The binder, an antibody Fv, covered a largely helical surface of a ribonuclease H family protein from Actinomycetes, together with neighbouring loops and a stretch of strand. All structures and binding effects described here were computed, and only experiments could confirm them.

Target sequence: MIIVSTDGSCLRNPGGAIGWAWVNHHGPSASGGAGTGTNQIAELRAVLEAILAHPGSEPLLIESDSQYAIKCASEWISGWRRNGWRTSTGGAVRNVEIIKQIDRAINTRPGPVRFRWVRGHVGNYFNEQADT

Starting Fv: VH: EVKLEESGGGLVQPGGSMKLSCVASGFDLNDQSINWVRQSPEKGLEWVAEILVDDDEDVTYYAESVKGRFTISSDKSKRSVYLQMNNLRAEDTGIYFCSLSIDDMGYWGQGTLVTVSS VL: QAVVTQESALTTSPGETVTLTCRSSTGAVAAGNYANWVQEKPDHLFTGLIGGTDIRAPGVPARFSGSLIGDKAALTITGAQTDDEAIYFCALNIDLRRVFGGGTKLTVL

Computed backbone of the complex, before any changes:
Amino acid sequence: MIIVSTDGSCLRNPGGAIGWAWVNHHGPSASGGAGTGTNQIAELRAVLEAILAHPGSEPLLIESDSQYAIKCASEWISGWRRNGWRTSTGGAVRNVEIIKQIDRAINTRPGPVRFRWVRGHVGNYFNEQADT
Amino acid sequence: EVKLEESGGGLVQPGGSMKLSCVASGFDLNDQSINWVRQSPEKGLEWVAEILVDDDEDVTYYAESVKGRFTISSDKSKRSVYLQMNNLRAEDTGIYFCSLSIDDMGYWGQGTLVTVSS
Amino acid sequence: QAVVTQESALTTSPGETVTLTCRSSTGAVAAGNYANWVQEKPDHLFTGLIGGTDIRAPGVPARFSGSLIGDKAALTITGAQTDDEAIYFCALNIDLRRVFGGGTKLTVL
């Protein structure tokens, strides 16, 4: 099993520059910028980049301290797909463009992808790696 | 210590309005999911609404039975979540709880009673 | 109009292992249904036990465990105690909605 921690941030949220990072627990890591946006988009982008960077058939566990990112990628995504990417009220899913990319990345990966929310205290390790 | 306290329940006539409050202490409300759940003898436990409180924009969901009549909202500065209930019906009668989804739905308040009766 | 079904009542004895189940009318319960288990004690005292199928809430004793068994979610109490006598509810995420079961009254004699 591959375990990867993710983090995203937005300078002067909303509308500022966004950054993303992931750290593989066995050593590899990456980070980048992604233009301007929101904290929500930055967190989702970090999840997407982590999945894309870990292709293959081995089970992948993505950790995040963002309840929003975890719920989007796990609890909510299948219901949205079945509903044609509409909320239960018929409105458009917020941030749907990147959420669809996450869905595509999960479904095209040969191995399974799972998600785990981690408490903010555990996020200190990841934040230190991402900030350097 | 994590605590949730509901308030604002009482007696109201059908068609009336009421606002419930859930005050959180012992944690930061940002990036936390709060649910309203109600209990009645006729229906047991019934999920009502959810809010994920977020710096960018809160994410909200509603049970079909309350959609269009109830509004869930937050005020992070007061560590509070609200349930505005409009056009109340007899079937909305019950004890209303807020619950916190840290890891799971581990923390619940004491409940506040709403009675809709003419 | 999904319906979540639980046993209405179960009886066990101190020290025994008992399993409560949670079935969905829409199909087999899977990880994507995010089964939650909640305990109710007298005067409407609710405590969350298990979320995300198998994750214990902070402070919940290890004798409580969650799983998927066949097409159902399950709550297992290994070594039941007399103060485990309560009503146990499950909730499943179905189509962006949370759906509660009717609750199982557990008696410990």
């Amino acid at each position: 099993m591959i375990i990867v921690s993710t983090d995203g941030s937005c300078l002067r949220n909303p509308g500022g520059a966004i950054g993303w990072a992931w750290v593989n627990h066995h050593g590899p890591s990456a980070s980048g910028g992604a233009g301007t946006g929101t904290n929500q988009i930055a967190e989702l982008r970090a999840v997407l980049e982590a999945i894309l960077a870990h292709p293959g058939s081995e089970p992948l566990l993505i950790e995040s301290d963002s309840q929003y990112a975890i719920k989007c990628a796990s609890e909510w995504i299948s219901g949205w797909r079945r509903n044609g990417w509409r909320t239960s009220t018929g409105g458009a899913v917020r941030n749907v463009e990147i959420i669809k990319q996450i869905d595509r990345a999960i479904n095209t990966r040969p191995g399974p992808v799972r998600f785990r929310w981690v408490r903010g205290h555990v996020g200190n390790y990841f934040n230190e790696q991402a900030d350097t | 210590e994590v605590k949730l306290e509901e308030s604002g329940g009482g007696l109201v006539q059908p068609g009336g309005s009421m606002k419930l409050s859930c005050v959180a202490s012992g944690f930061d409300l940002n990036d936390q999911s709060i649910n309203w759940v109600r209990q009645s003898p006729e229906k047991g436990l019934e999920w009502v609404a959810e809010i994920l409180v977020d710096d960018d924009e809160d994410v909200t969901y509603y049970a079909e039975s309350v959609k269009g009549r109830f509004t869930i909202s937050s005020d992070k500065s007061k560590r509070s979540v609200y349930l505005q209930m409009n056009n109340l019906r007899a079937e909305d009668t019950g004890i209303y709880f807020c619950s916190l989804s840290i890891d799971d739905m581990g923390y619940w308040g004491q409940g506040t009673l709403v009675t809709v009766s003419s | 109009q999904a319906v979540v079904t639980q046993e209405s009542a179960l009886t066990t004895s101190p020290g025994e292992t008992v399993t409560l189940t949670c079935r969905s009318s829409t199909g087999a319960v899977a990880a994507g249904n995010y089964a939650n288990w909640v305990q109710e004690k007298p005067d409407h005292l609710f405590t969350g036990l298990i979320g995300g199928t198998d994750i214990r809430a902070p402070g919940v004793p290890a004798r409580f465990s969650g799983s998927l068994i066949g097409d159902k979610a399950a709550l297992t109490i290994t070594g039941a105690q007399t103060d485990d006598e309560a009503i146990y509810f499950c909730a499943l995420n179905i189509d962006l909605r949370r759906v509660f079961g009717g609750g199982t009254k557990l008696t410990v004699l």

Numbering runs sequentially along each chain. Binder residues are marked HC (heavy chain) or LC (light chain), and unmarked residues belong to the target. Each variant was compared with the parent sequence, the best design up to that point.

## Variant 1

LC A31D/L96F was predicted to impair binding. In the parent sequence, LC A31 had no steady contact, while LC L96 lay against W76, G79 and W80. The variant could not be placed reliably on the target, so contacts offered no explanation.

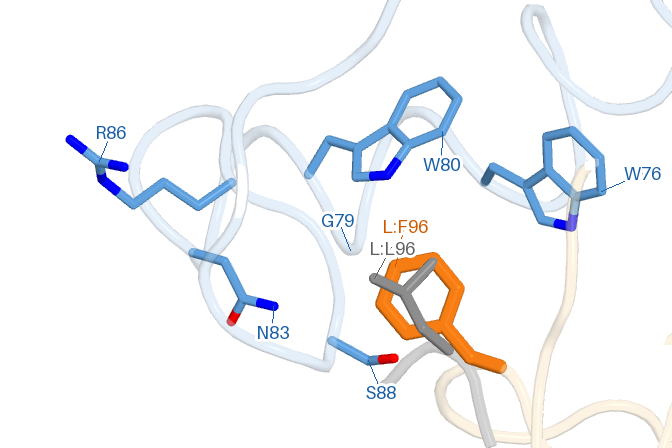
LC L96F near W76, G79 and W80, with the old side chain gray, the new one orange and target residues blue. Throughout, dashed lines are the polar contacts of just the one model drawn; the text goes by what most predictions agree on, which may be fewer bonds.

## Variant 2

With HC D31S/I102V, the modelled interaction became much weaker. HC D31 had rested on S66 and Q67 and hydrogen-bonded to the backbone of Q67 and Y68, and HC I102 had touched W117. Both side chains shrank, possibly giving up these contacts, but the new binding geometry was uncertain.

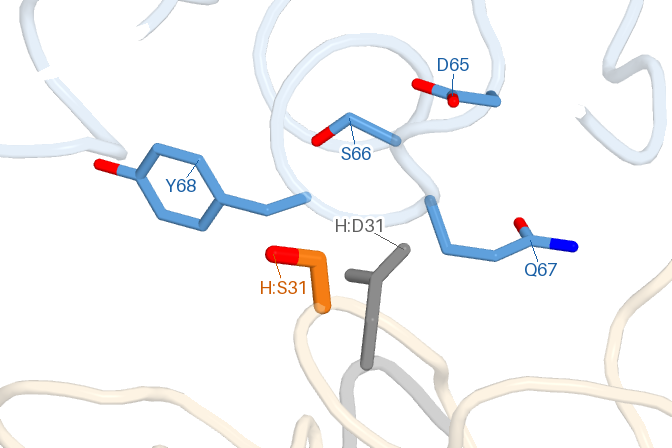
HC D31S beside S66, Q67 and Y68.

## Variant 3

HC D54A/LC Y34K left predicted binding essentially unchanged. Alanine gave up the hydrogen bond from HC D54 to Q40. LC K34 kept the tyrosine's hydrogen bond to S74 and added a salt bridge with E75. Loss and gain may have cancelled, and the parent sequence was retained.

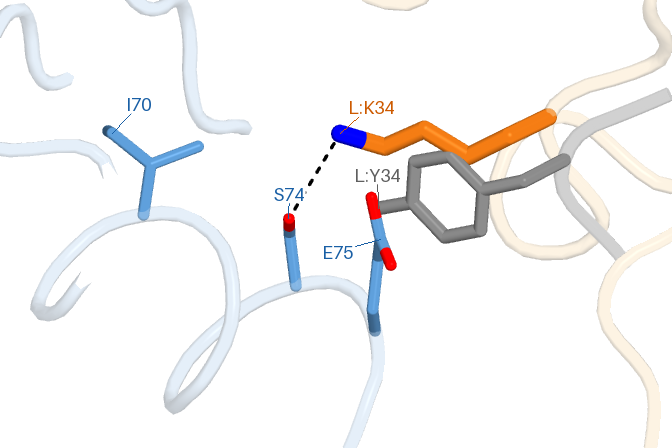
LC Y34K with I70, S74 and E75.

## Variant 4

HC D54S/D56E was predicted to strengthen binding and became the parent sequence. HC S54 preserved the hydrogen bond to Q40. The longer HC E56 hydrogen-bonded to T38 instead of N13 and still engaged the backbone of N39 and Q40. Removing one charge from this acidic CDR-H2 loop while keeping its polar contacts may have helped.

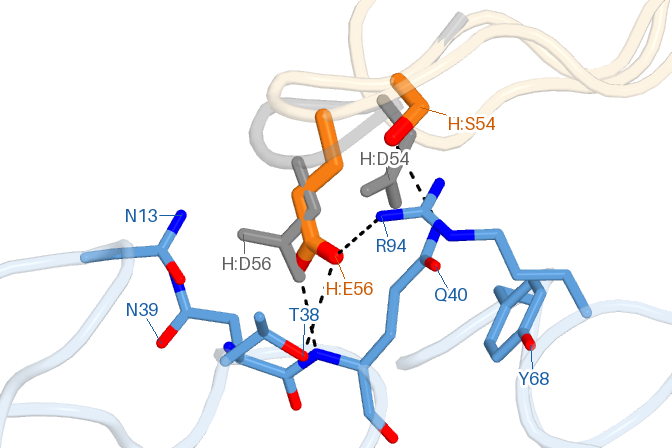
HC D54S/D56E near N13, T38, N39 and Q40.

## Variant 5

The complex was predicted to be stabilized by HC I102R/D103H, and both replacements were carried forward. HC R102 kept the isoleucine's contact with W117, although it lost those with Q67 and K71 and approached the positive R119. HC D103 had sat near the negative E75, whereas histidine lay against W117. Relief of that repulsion and added ring contact plausibly contributed.

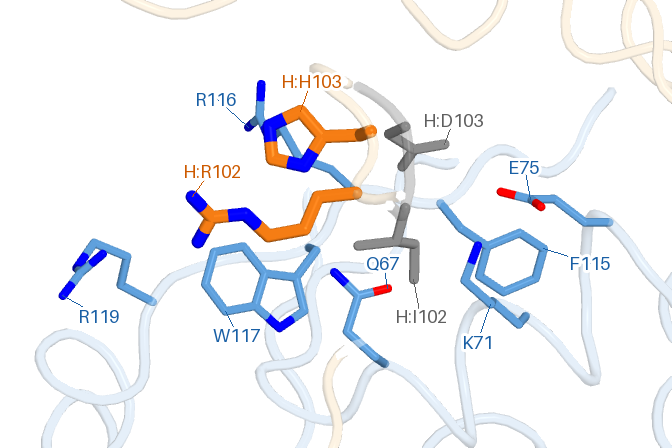
HC I102R/D103H among Q67, E75, W117 and R119.

## Variant 6

HC D31E/LC D54N/LC R98K was predicted to bind far more weakly. HC E31 lost the aspartate's backbone hydrogen bonds and only grazed S66, Q67 and Y68. LC N54 forfeited a salt bridge with R114, and LC K98 lost one with E75 while remaining near the like-charged K71. Each replacement was conservative, yet each removed a polar interaction.

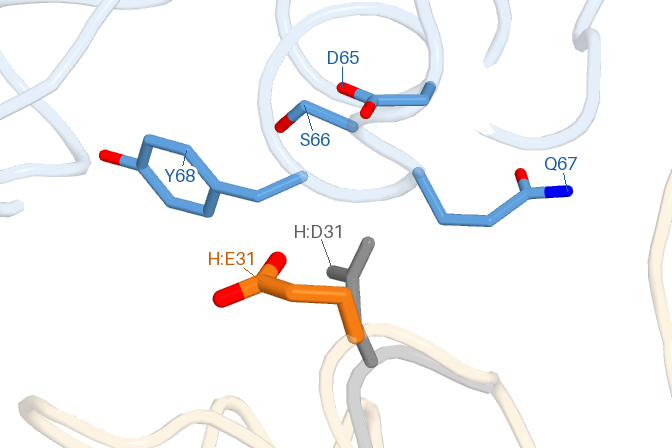
HC D31E next to S66, Q67 and Y68.

## Variant 7

Predicted binding scarcely moved with HC E56D/S101A, which was not adopted. HC D56 regained the hydrogen bond to N13 but lost the one to the Q40 backbone. HC A101 bonded to K71 through its own backbone, standing in for the serine's hydrogen bond. Either acid thus seemed acceptable at HC position 56.

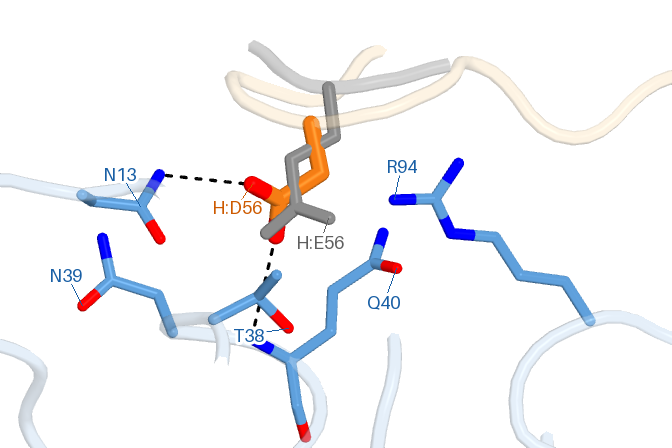
HC E56D with N13, T38 and Q40.

## Variant 8

HC L52Q/R102N was predicted to destabilize the complex severely. HC L52 had nestled against Q67, Y68 and W76, and HC R102 against W117. No dependable pose emerged, but polar amides would be expected to cover these aromatic surfaces less well.

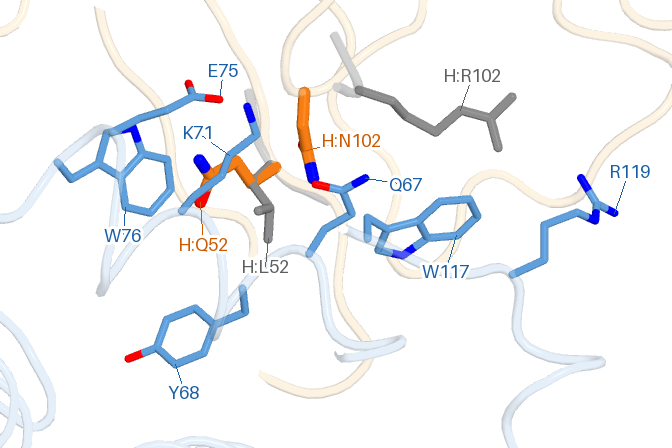
HC L52Q/R102N, superimposed on the parent's pose, near Y68, W76 and W117.

## Variant 9

For HC Q32Y/HC R102W/LC N93R, the modelled interaction weakened sharply. HC Y32 gained contact with W117, and LC R93 formed a salt bridge with E75, though close to the positive K71. HC W102 lost the arginine's contact with W117 and merely brushed Q67, K71 and E75. That loss and the repulsion may have outweighed the gains.

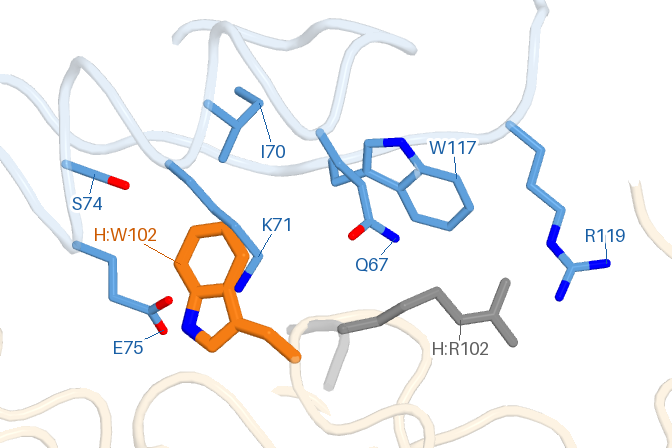
HC R102W with Q67, K71, E75 and W117.

## Variant 10

LC A31D/Y34K/L96F was predicted to bind more tightly and became the parent sequence. LC D31 made a salt bridge with R114, which alanine had not reached. LC K34 stayed against S74 and E75, and LC F96 presented an aromatic ring to W76, G79 and W80, where leucine had been. These replacements had brought no predicted gain in variants 1 and 3, so their value apparently depended on the surrounding sequence.

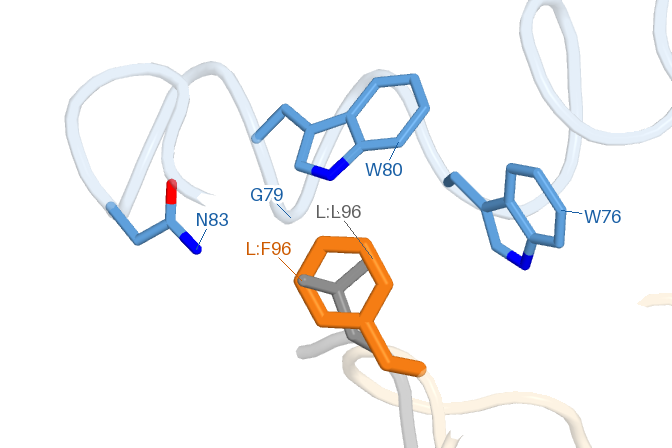
LC L96F against W76, G79 and W80.

## Variant 11

HC R102K/LC G52P/LC D95W was predicted to weaken binding. HC K102 retained the positive charge but not the contact with W117. Proline, which has no backbone NH, lost the hydrogen bond from LC G52 to R114. LC W95 traded a salt bridge with R82 for packing against G79 and R82. Any of these losses could have been responsible.

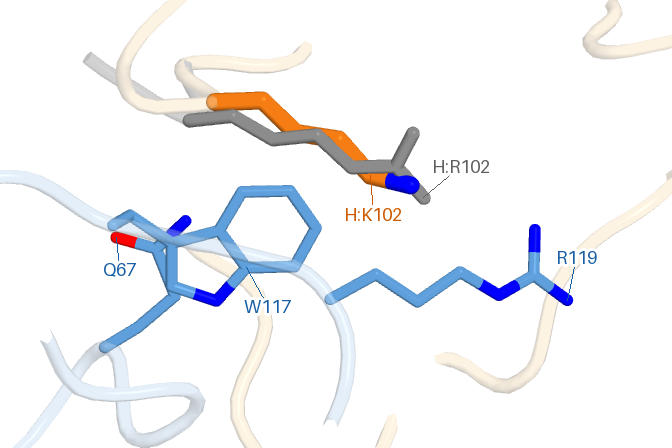
HC R102K near Q67, W117 and R119.

## Variant 12

A large impairment of binding was predicted for HC D31E/S33N/S101A. HC N33 reached K71 better than serine had, and HC A101, like its predecessor, made little contact. HC E31 again lost the backbone hydrogen bonds to Q67 and Y68, suggesting that glutamate was too long for this site.

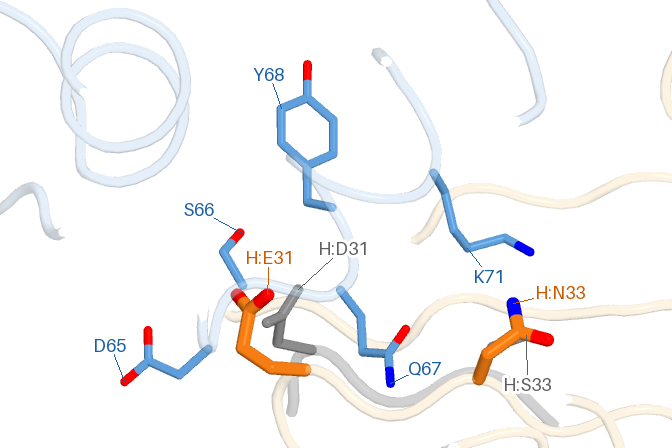
HC D31E/S33N beside Q67, Y68 and K71.

## Variant 13

HC E50A/L52T was predicted to bind much more weakly. HC E50 had formed a salt bridge with K71, albeit near the negative E75, and HC L52 had covered Y68 and W76. The variant's pose was unresolved, but both shorter side chains would probably fall short of those partners.

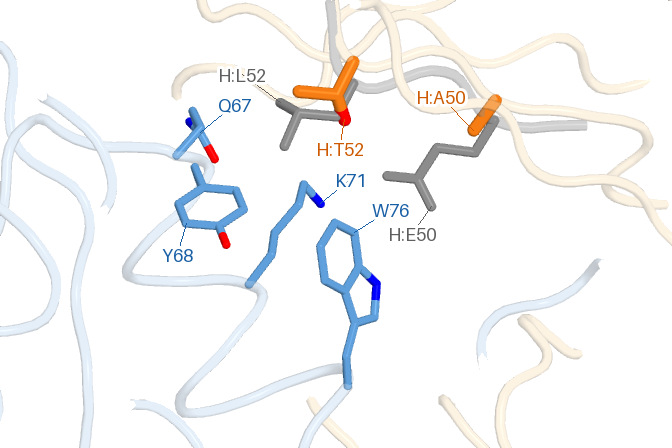
HC E50A/L52T, overlaid on the parent's pose, with Y68, K71 and W76.

## Variant 14

The modelled interaction grew stronger with HC S54N/HC S101H/LC G52Y, and all three were carried forward. HC N54 maintained the hydrogen bond to Q40, and HC H101 formed one to K71, which serine had only skimmed. LC Y52 kept the glycine's backbone bond to R114, packed against I70 and E75, and hydrogen-bonded to S74 and E75. Filling this space with a ring and hydroxyl probably helped, although its contribution was not isolated.

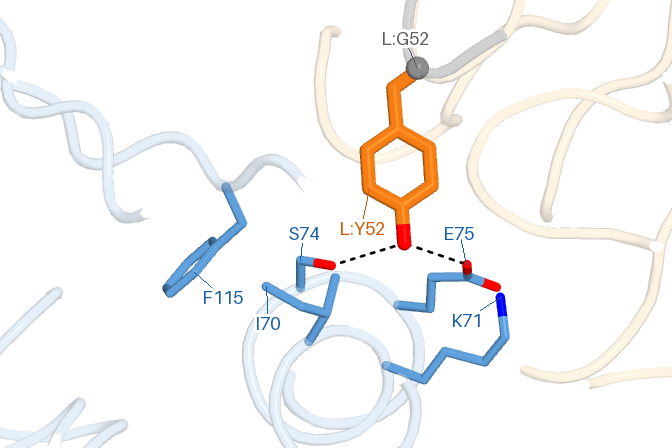
LC G52Y among I70, S74 and E75.

## Variant 15

HC S33N/HC H101Q/LC D95W was predicted to destabilize the complex. HC N33 gained contact with K71, and HC Q101 kept the hydrogen bond to K71 and added one to E75. LC W95 again exchanged the R82 salt bridge for packing against G79 and R82, the most evident cost.

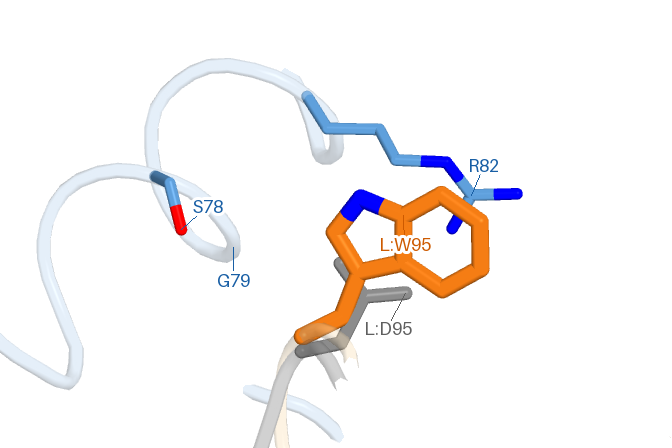
LC D95W beside G79 and R82.

## What the predictions favored

Variant 14 was the best design overall, with a confidently modelled interface and far stronger predicted binding than the starting Fv.

Final Fv: VH: EVKLEESGGGLVQPGGSMKLSCVASGFDLNDQSINWVRQSPEKGLEWVAEILVNDEEDVTYYAESVKGRFTISSDKSKRSVYLQMNNLRAEDTGIYFCSLHRHDMGYWGQGTLVTVSS VL: QAVVTQESALTTSPGETVTLTCRSSTGAVADGNKANWVQEKPDHLFTGLIGYTDIRAPGVPARFSGSLIGDKAALTITGAQTDDEAIYFCALNIDFRRVFGGGTKLTVL

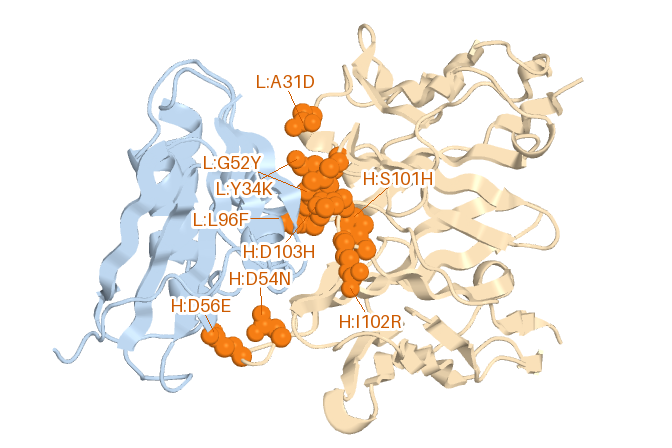
The final complex, with the target pale blue, the binder pale orange and side chains that differ from the start as orange spheres.

Because replacements were always made in groups, preferences at single positions remain inferences. The predictions favored covering the target's aromatic residues: leucine at HC 52 on Y68 and W76, phenylalanine or leucine at LC 96 on W76 and W80, and arginine and histidine at HC 102 and 103 on W117. Tyrosine at LC 52 suited the patch around I70, S74 and E75.

Among polar contacts, they favored aspartate at HC 31 against the Q67 and Y68 backbone, serine or asparagine at HC 54 for Q40, either acid at HC 56, and histidine at HC 101 for K71. Charges were best matched by aspartates at LC 31 and 54 for R114, aspartate at LC 95 for R82, and arginine at LC 98 for E75.

The models argued against resizing HC D31, making HC L52 polar, replacing HC R102 with residues that left W117, and trading the R82 salt bridge for bulk.